# Reviewing a minibinder against a cyanobacterial toxin

The starting design is a 79-residue minibinder that lays two helices against a largely helical face of a toxin from Cyanophyceae. Every structure and binding effect described here is computed, and none has been measured.

The target sequence, which may be one domain of the toxin, is: MQGYWLSEQAELDYREILAFTLEQWGVDQFNQYADLLENTFDRLVEMPALGSRRDDIKPGFYRYRVGQHYIFYRIAEETVQIARILHIRRNATATFFEGLRF

The starting binder is: DEEQIKALIRMFVESAKKGNFDEKMYDRFVRFLASLGIREAISVLEQEIEEAKDEEARKILEKMLRKMRELLREEERRQ

From the binder's first helix, Leu8, Met11, Phe12 and Ser15 cover the target's Leu22 and Val27, joined by Phe21 from the following loop. On the second helix, Phe29 and Phe32 meet a hydrophobic patch around target Leu22 and Phe30. Binder Lys24, Met25 and Arg28 face a polar stretch made of Asn31, Asp35 and Glu38, while Ser35 rests against target Arg15. Swaps always name binder residues, and each variant is compared with the current lead, initially this design.

## The acidic edge and the Leu22–Val27 surface

Lys24→Leu + Met25→Val + Arg28→Gln changes the side of the binder facing the polar stretch. Lys24 pairs with target Asp35, and Met25 lies against Asn31. Arg28 forms salt bridges with Asp35 and Glu38, hydrogen-bonds to Asn31, and leans on Phe30 and Ala34. Predicted affinity decreases sharply, and no reliable bound arrangement emerges. Removing positive charge opposite the acidic residues is a plausible cause, though the swaps cannot be separated here.

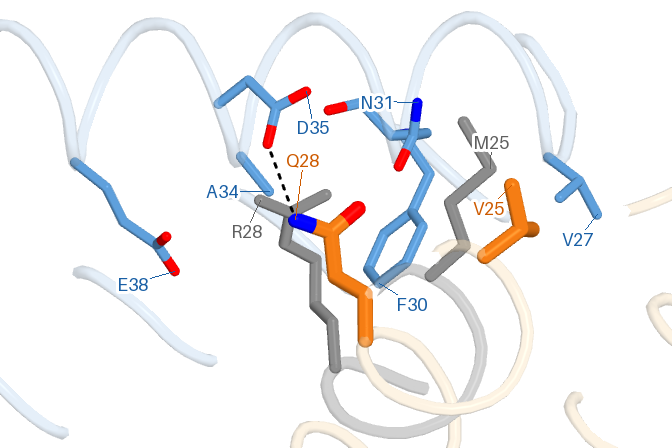
Arg28→Gln and Met25→Val near target Asn31, Asp35 and Glu38, with old side chains in gray, new ones in orange and target residues in blue. Only one of the repeated predictions is pictured each time, with dashes for its possible hydrogen bonds; the discussion ignores those that don't recur across predictions.

Met11→Phe replaces a flexible side chain that touches target Leu22 and Val27. The variant is predicted to bind much more weakly, and its placement on the toxin is uncertain. A rigid ring may not fit where methionine can bend to follow the surface.

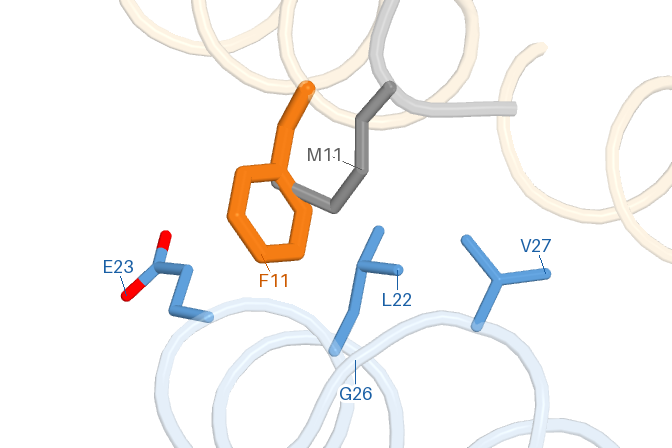
Met11→Phe beside target Leu22, Glu23, Gly26 and Val27.

Met11→Gln + Ser15→Trp alters the same methionine along with a small serine that sits against target Val27. The pair is predicted to be strongly deleterious, leaving no dependable model of the complex. Tryptophan could be too large for the serine's space, but it is not tested alone.

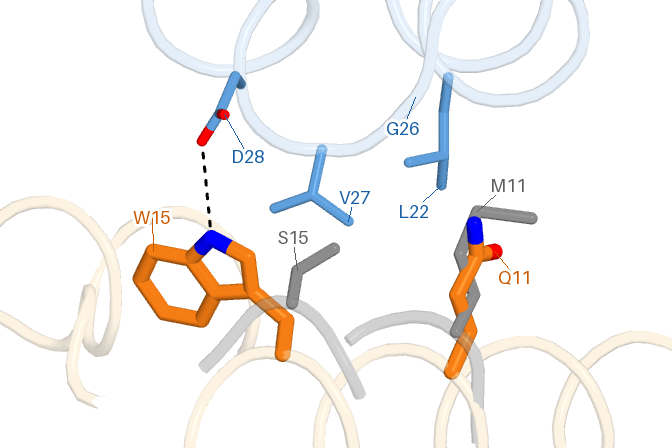
Ser15→Trp and Met11→Gln near target Leu22, Gly26, Val27 and Asp28.

Phe12→Lys + Ser15→Ala + Phe32→Ile spans both helices. Phe12 and Ser15 contact target Val27, while Phe32 covers Leu18, Ala19, Leu22 and Phe30. Predicted affinity falls steeply, and the binder finds no convincing position. Giving up aromatic rings and placing a charge beside a hydrophobic residue could both contribute.

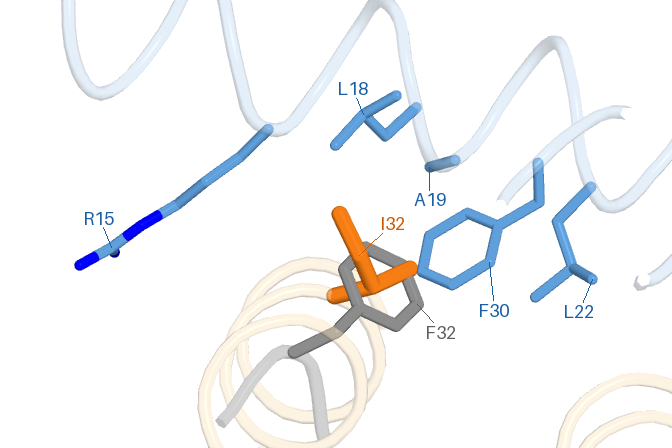
Phe32→Ile among target Arg15, Leu18, Ala19, Leu22 and Phe30.

## The second helix, from Asp35 to Arg15

Lys24→Pro replaces the lysine that pairs with target Asp35. The swap is predicted to be neutral, and the current lead stays. Pro24 makes no lasting contact. Binder Arg28 adds packing on Asp35, Ser35 and Leu36 gain contacts with Arg15, and Phe32 loses Leu22. The lysine's salt bridge therefore looks dispensable, and proline is probably tolerated because it sits near the start of the helix.

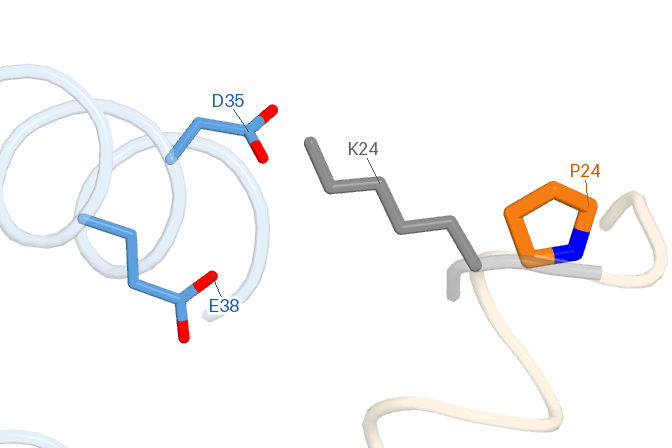
Lys24→Pro opposite target Asp35 and Glu38.

Arg28→Asn + Phe29→Tyr + Phe32→Val changes the arginine that reaches target Asp35 and Glu38, together with both rings lying on Leu22 and Phe30. Binding is predicted to be far weaker, with no trustworthy docked structure. Asparagine is short and uncharged, tyrosine adds a hydroxyl, and valine covers little surface, so any of them might be responsible.

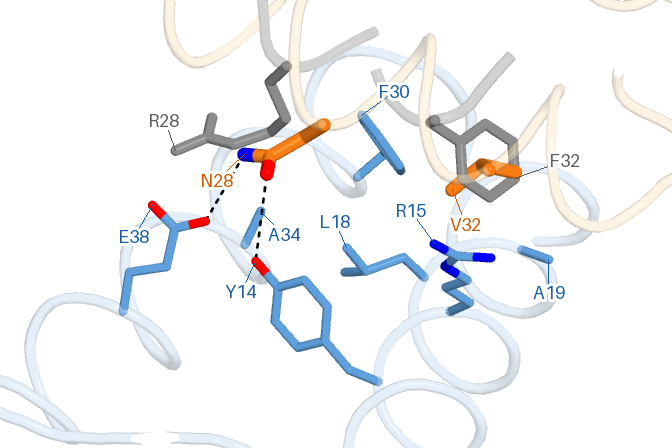
Arg28→Asn and Phe32→Val near target Leu18, Ala19, Phe30, Ala34 and Glu38.

Leu36→Phe changes a second-helix residue that has no consistent contact with the toxin. Predicted affinity increases, and this variant becomes the current lead. Phe36 lies against target Arg15. An aromatic face suits arginine's flat, charged end and its aliphatic stem, which may explain the gain.

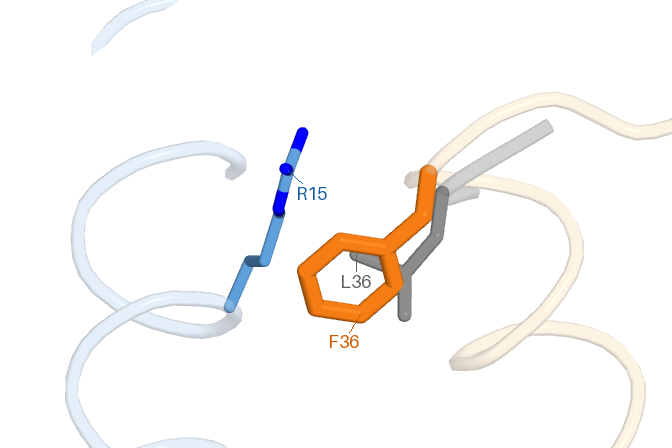
Leu36→Phe beside target Arg15.

Gln4→Thr + Phe32→Tyr combines a first-helix position lacking steady contacts with the ring on target Leu18, Ala19, Leu22 and Phe30. The result is predicted to bind more weakly and is set aside. Thr4 remains unengaged, while Tyr32 keeps its other partners but loses Leu18. This suggests that a hydroxyl fits poorly in the hydrophobic patch, although an effect of Thr4 cannot be excluded.

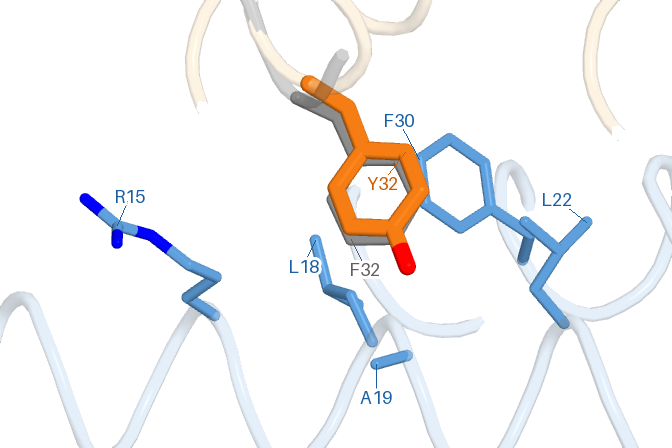
Phe32→Tyr among target Arg15, Leu18, Ala19, Leu22 and Phe30.

Arg28→Glu + Phe29→Leu + Ser35→Gln reverses the charge facing target Asp35 and Glu38 and shrinks the residue on Leu22 and Phe30. It also lengthens Ser35, which in the current lead has a backbone hydrogen bond with Arg15. Predicted affinity decreases greatly, and the binding mode is unresolved. Repulsion between Glu28 and the target's carboxylates is a likely contributor.

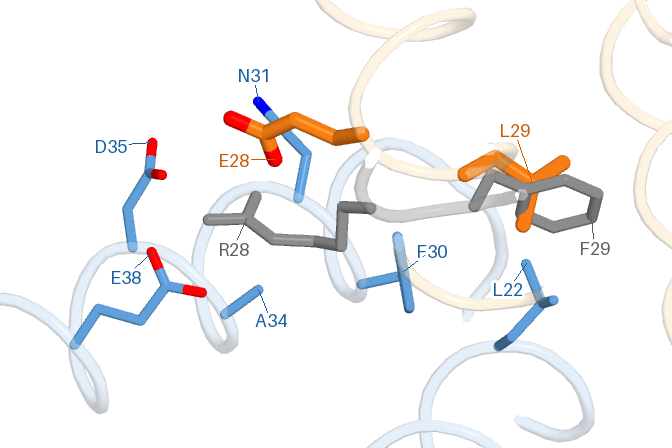
Arg28→Glu and Phe29→Leu near target Leu22, Phe30, Asp35 and Glu38.

## Around Val27 and Asn31

Met11→Gln + Phe12→Ala + Met25→Phe replaces residues that touch target Leu22, Val27 and Asn31, respectively. The combination is predicted to be neutral and is not kept. Gln11 still lies on Leu22 and hydrogen-bonds to its backbone. Ala12 only grazes Val27, but Phe25 spreads across Val27, Phe30 and Asn31, so one ring may be compensating for the loss of another. That Gln11 is tolerated here also casts suspicion on Trp15 in the earlier pair.

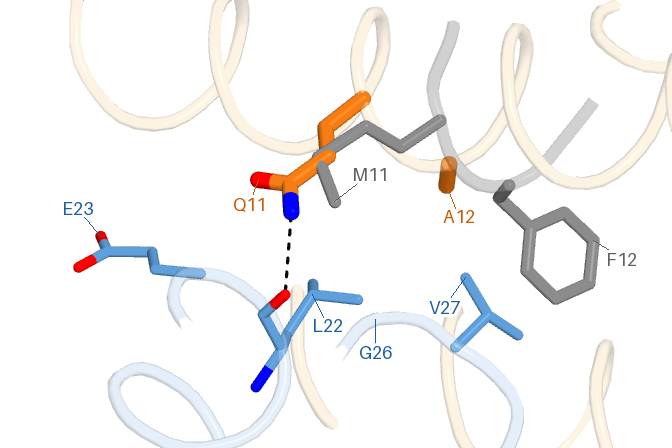
Met11→Gln and Phe12→Ala beside target Leu22, Glu23, Gly26 and Val27.

Met25→Gln puts an amide in place of the methionine resting on target Asn31. The swap is predicted to be beneficial and joins Phe36 in the current lead. Gln25 packs against the same asparagine with no new hydrogen bond, so the contacts do not explain the improvement.

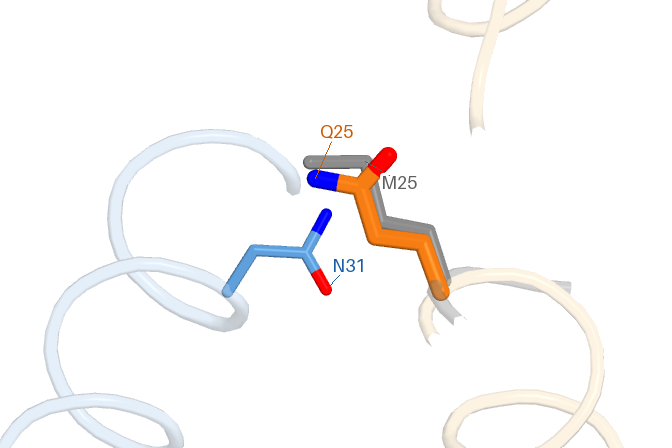
Met25→Gln next to target Asn31.

Arg28→Ile changes only the arginine, with its salt bridges to target Asp35 and Glu38, hydrogen bonds to Asn31, and packing on Phe30 and Ala34. This variant is predicted to bind far more weakly. Ile28 retains the packing but none of the polar interactions, and Phe36 settling back onto Arg15 does not make up for them. The arginine's charged end thus appears essential, consistent with the earlier variants carrying Gln, Asn or Glu here.

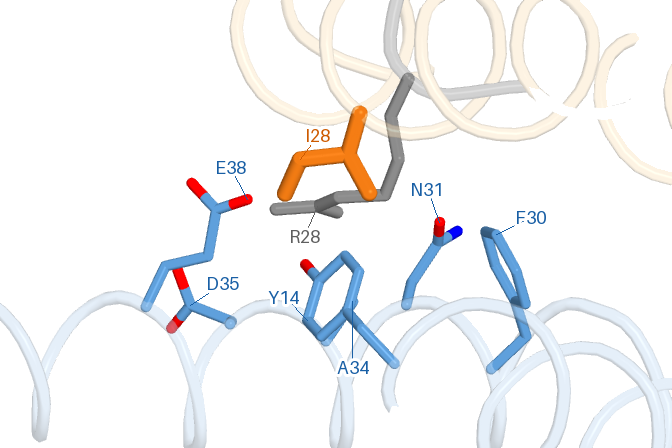
Arg28→Ile facing target Phe30, Asn31, Ala34, Asp35 and Glu38.

Met11→Ile + Phe12→Trp changes neighbors on the first helix. In the current lead, Met11 contacts target Leu22, while Phe12 only skims Val27. Predicted affinity rises, and both swaps are carried forward. Ile11 reaches Leu22 and Glu23, and Trp12 packs against Val27. Elsewhere, binder Leu8 gains Glu23 and Phe36 engages Arg15, while Gln25 eases off Asn31 and Phe32 off Leu22. Better coverage from Leu22 to Val27 may be the reason, but neither swap can take sole credit.

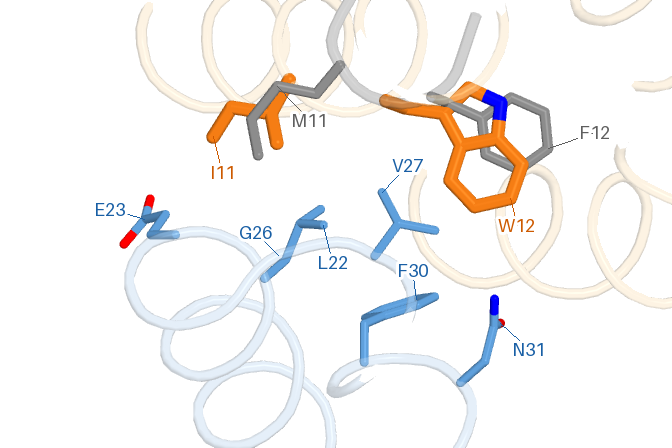
Met11→Ile and Phe12→Trp near target Leu22, Glu23, Val27 and Phe30.

Gln25→Phe replaces a glutamine that now has only marginal contact with target Asn31. Predicted affinity is essentially unchanged, so Gln25 stays. The ring restores packing on Asn31 to no evident benefit. Since an amide and an aromatic ring perform alike, this position shows no simple preference for polarity.

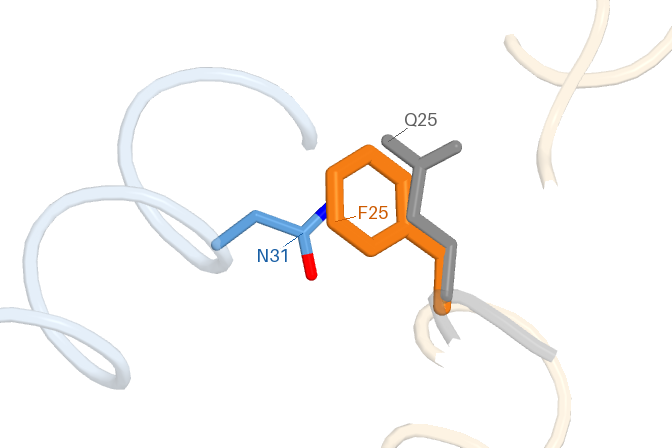
Gln25→Phe next to target Asn31.

## The flanks at Glu23 and Arg15

Gln4→Phe + Leu8→Ala + Ile11→Met reworks the first helix. Gln4 just brushes target Ala19 and Glu23, while Leu8 and Ile11 both lie on Leu22 and Glu23. The variant is predicted to bind more tightly and becomes the current lead. Phe4 packs against Ala19 and Glu23, Ala8 hardly reaches Leu22, and the restored Met11 stays on Leu22. Binder Gln25 regains Asn31 and Phe32 regains Leu22. Arg28 gives up Phe30 and a hydrogen bond to Asn31 but keeps its salt bridges. The smaller Ala8 may make room for the new ring, though the swaps are only assessed together.

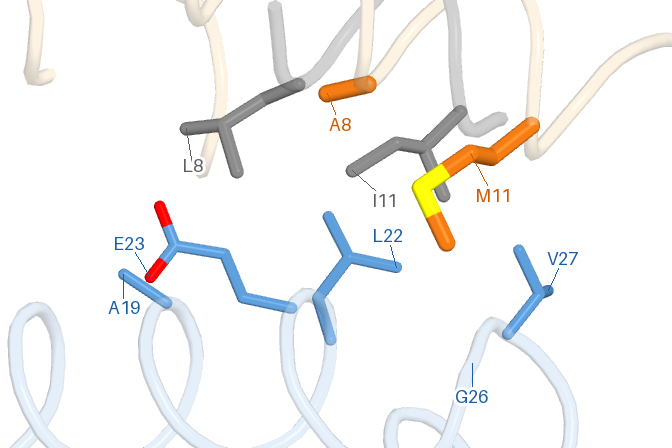
Ile11→Met and Leu8→Ala near target Ala19, Leu22, Glu23 and Val27.

Ser35→Gln lengthens a residue that packs on target Arg15 and shares a backbone hydrogen bond with it. The effect is predicted to be neutral, and serine is retained. Gln35 preserves both interactions, and binder Trp12 picks up Asn31. A bond made through the backbone probably depends little on the side chain. This also makes Gln35 an unlikely cause of the large loss seen when it accompanied Glu28 and Leu29.

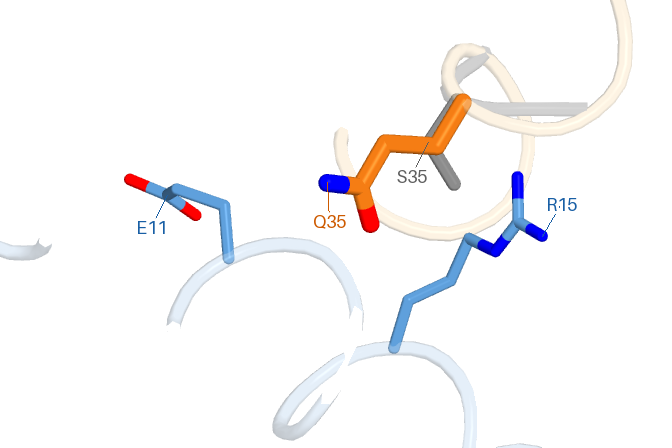
Ser35→Gln beside target Glu11 and Arg15.

## The resulting design

The best design overall carries Gln4→Phe + Leu8→Ala + Phe12→Trp + Met25→Gln + Leu36→Phe. It is predicted to bind much more tightly than the starting design, with a confidently modelled interface.

Its sequence is: DEEFIKAAIRMWVESAKKGNFDEKQYDRFVRFLASFGIREAISVLEQEIEEAKDEEARKILEKMLRKMRELLREEERRQ

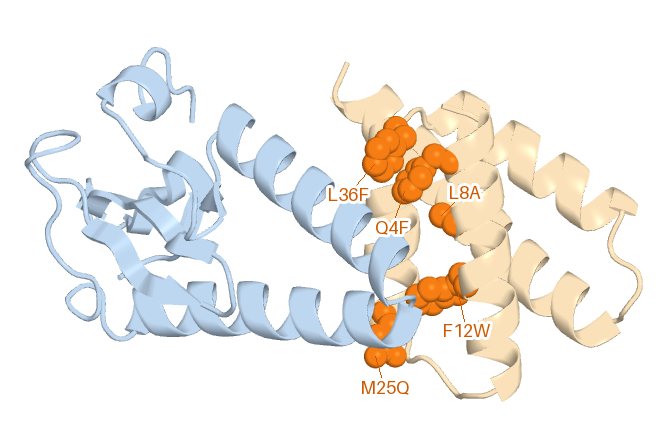
The whole final complex, with the target in pale blue, the binder in pale orange and side chains that differ from the start as orange spheres.

## What this target asks of a binder

The predictions favor an arginine at binder position 28, reaching target Asp35 and Glu38, beside phenylalanines at 29 and 32 on the hydrophobic patch around Leu22 and Phe30. The evidence is direct for Arg28, whereas the rings are only ever replaced in combination with other swaps.

Around this center, the predictions favor aromatic side chains: Phe36 at target Arg15, Trp12 on Val27, and Phe4 on Ala19 and Glu23, the latter two each arriving with neighboring changes. Position 11 accepts methionine and, in combinations, isoleucine or glutamine. Position 25 does better with glutamine than methionine and also accepts phenylalanine, while positions 24 and 35 tolerate the single swaps tried.

The clearest things to avoid are losing the charge at position 28 and placing phenylalanine at 11. On less direct evidence, the predictions also argue against a bulky residue at 15 and against tyrosine or a smaller aliphatic side chain at 32.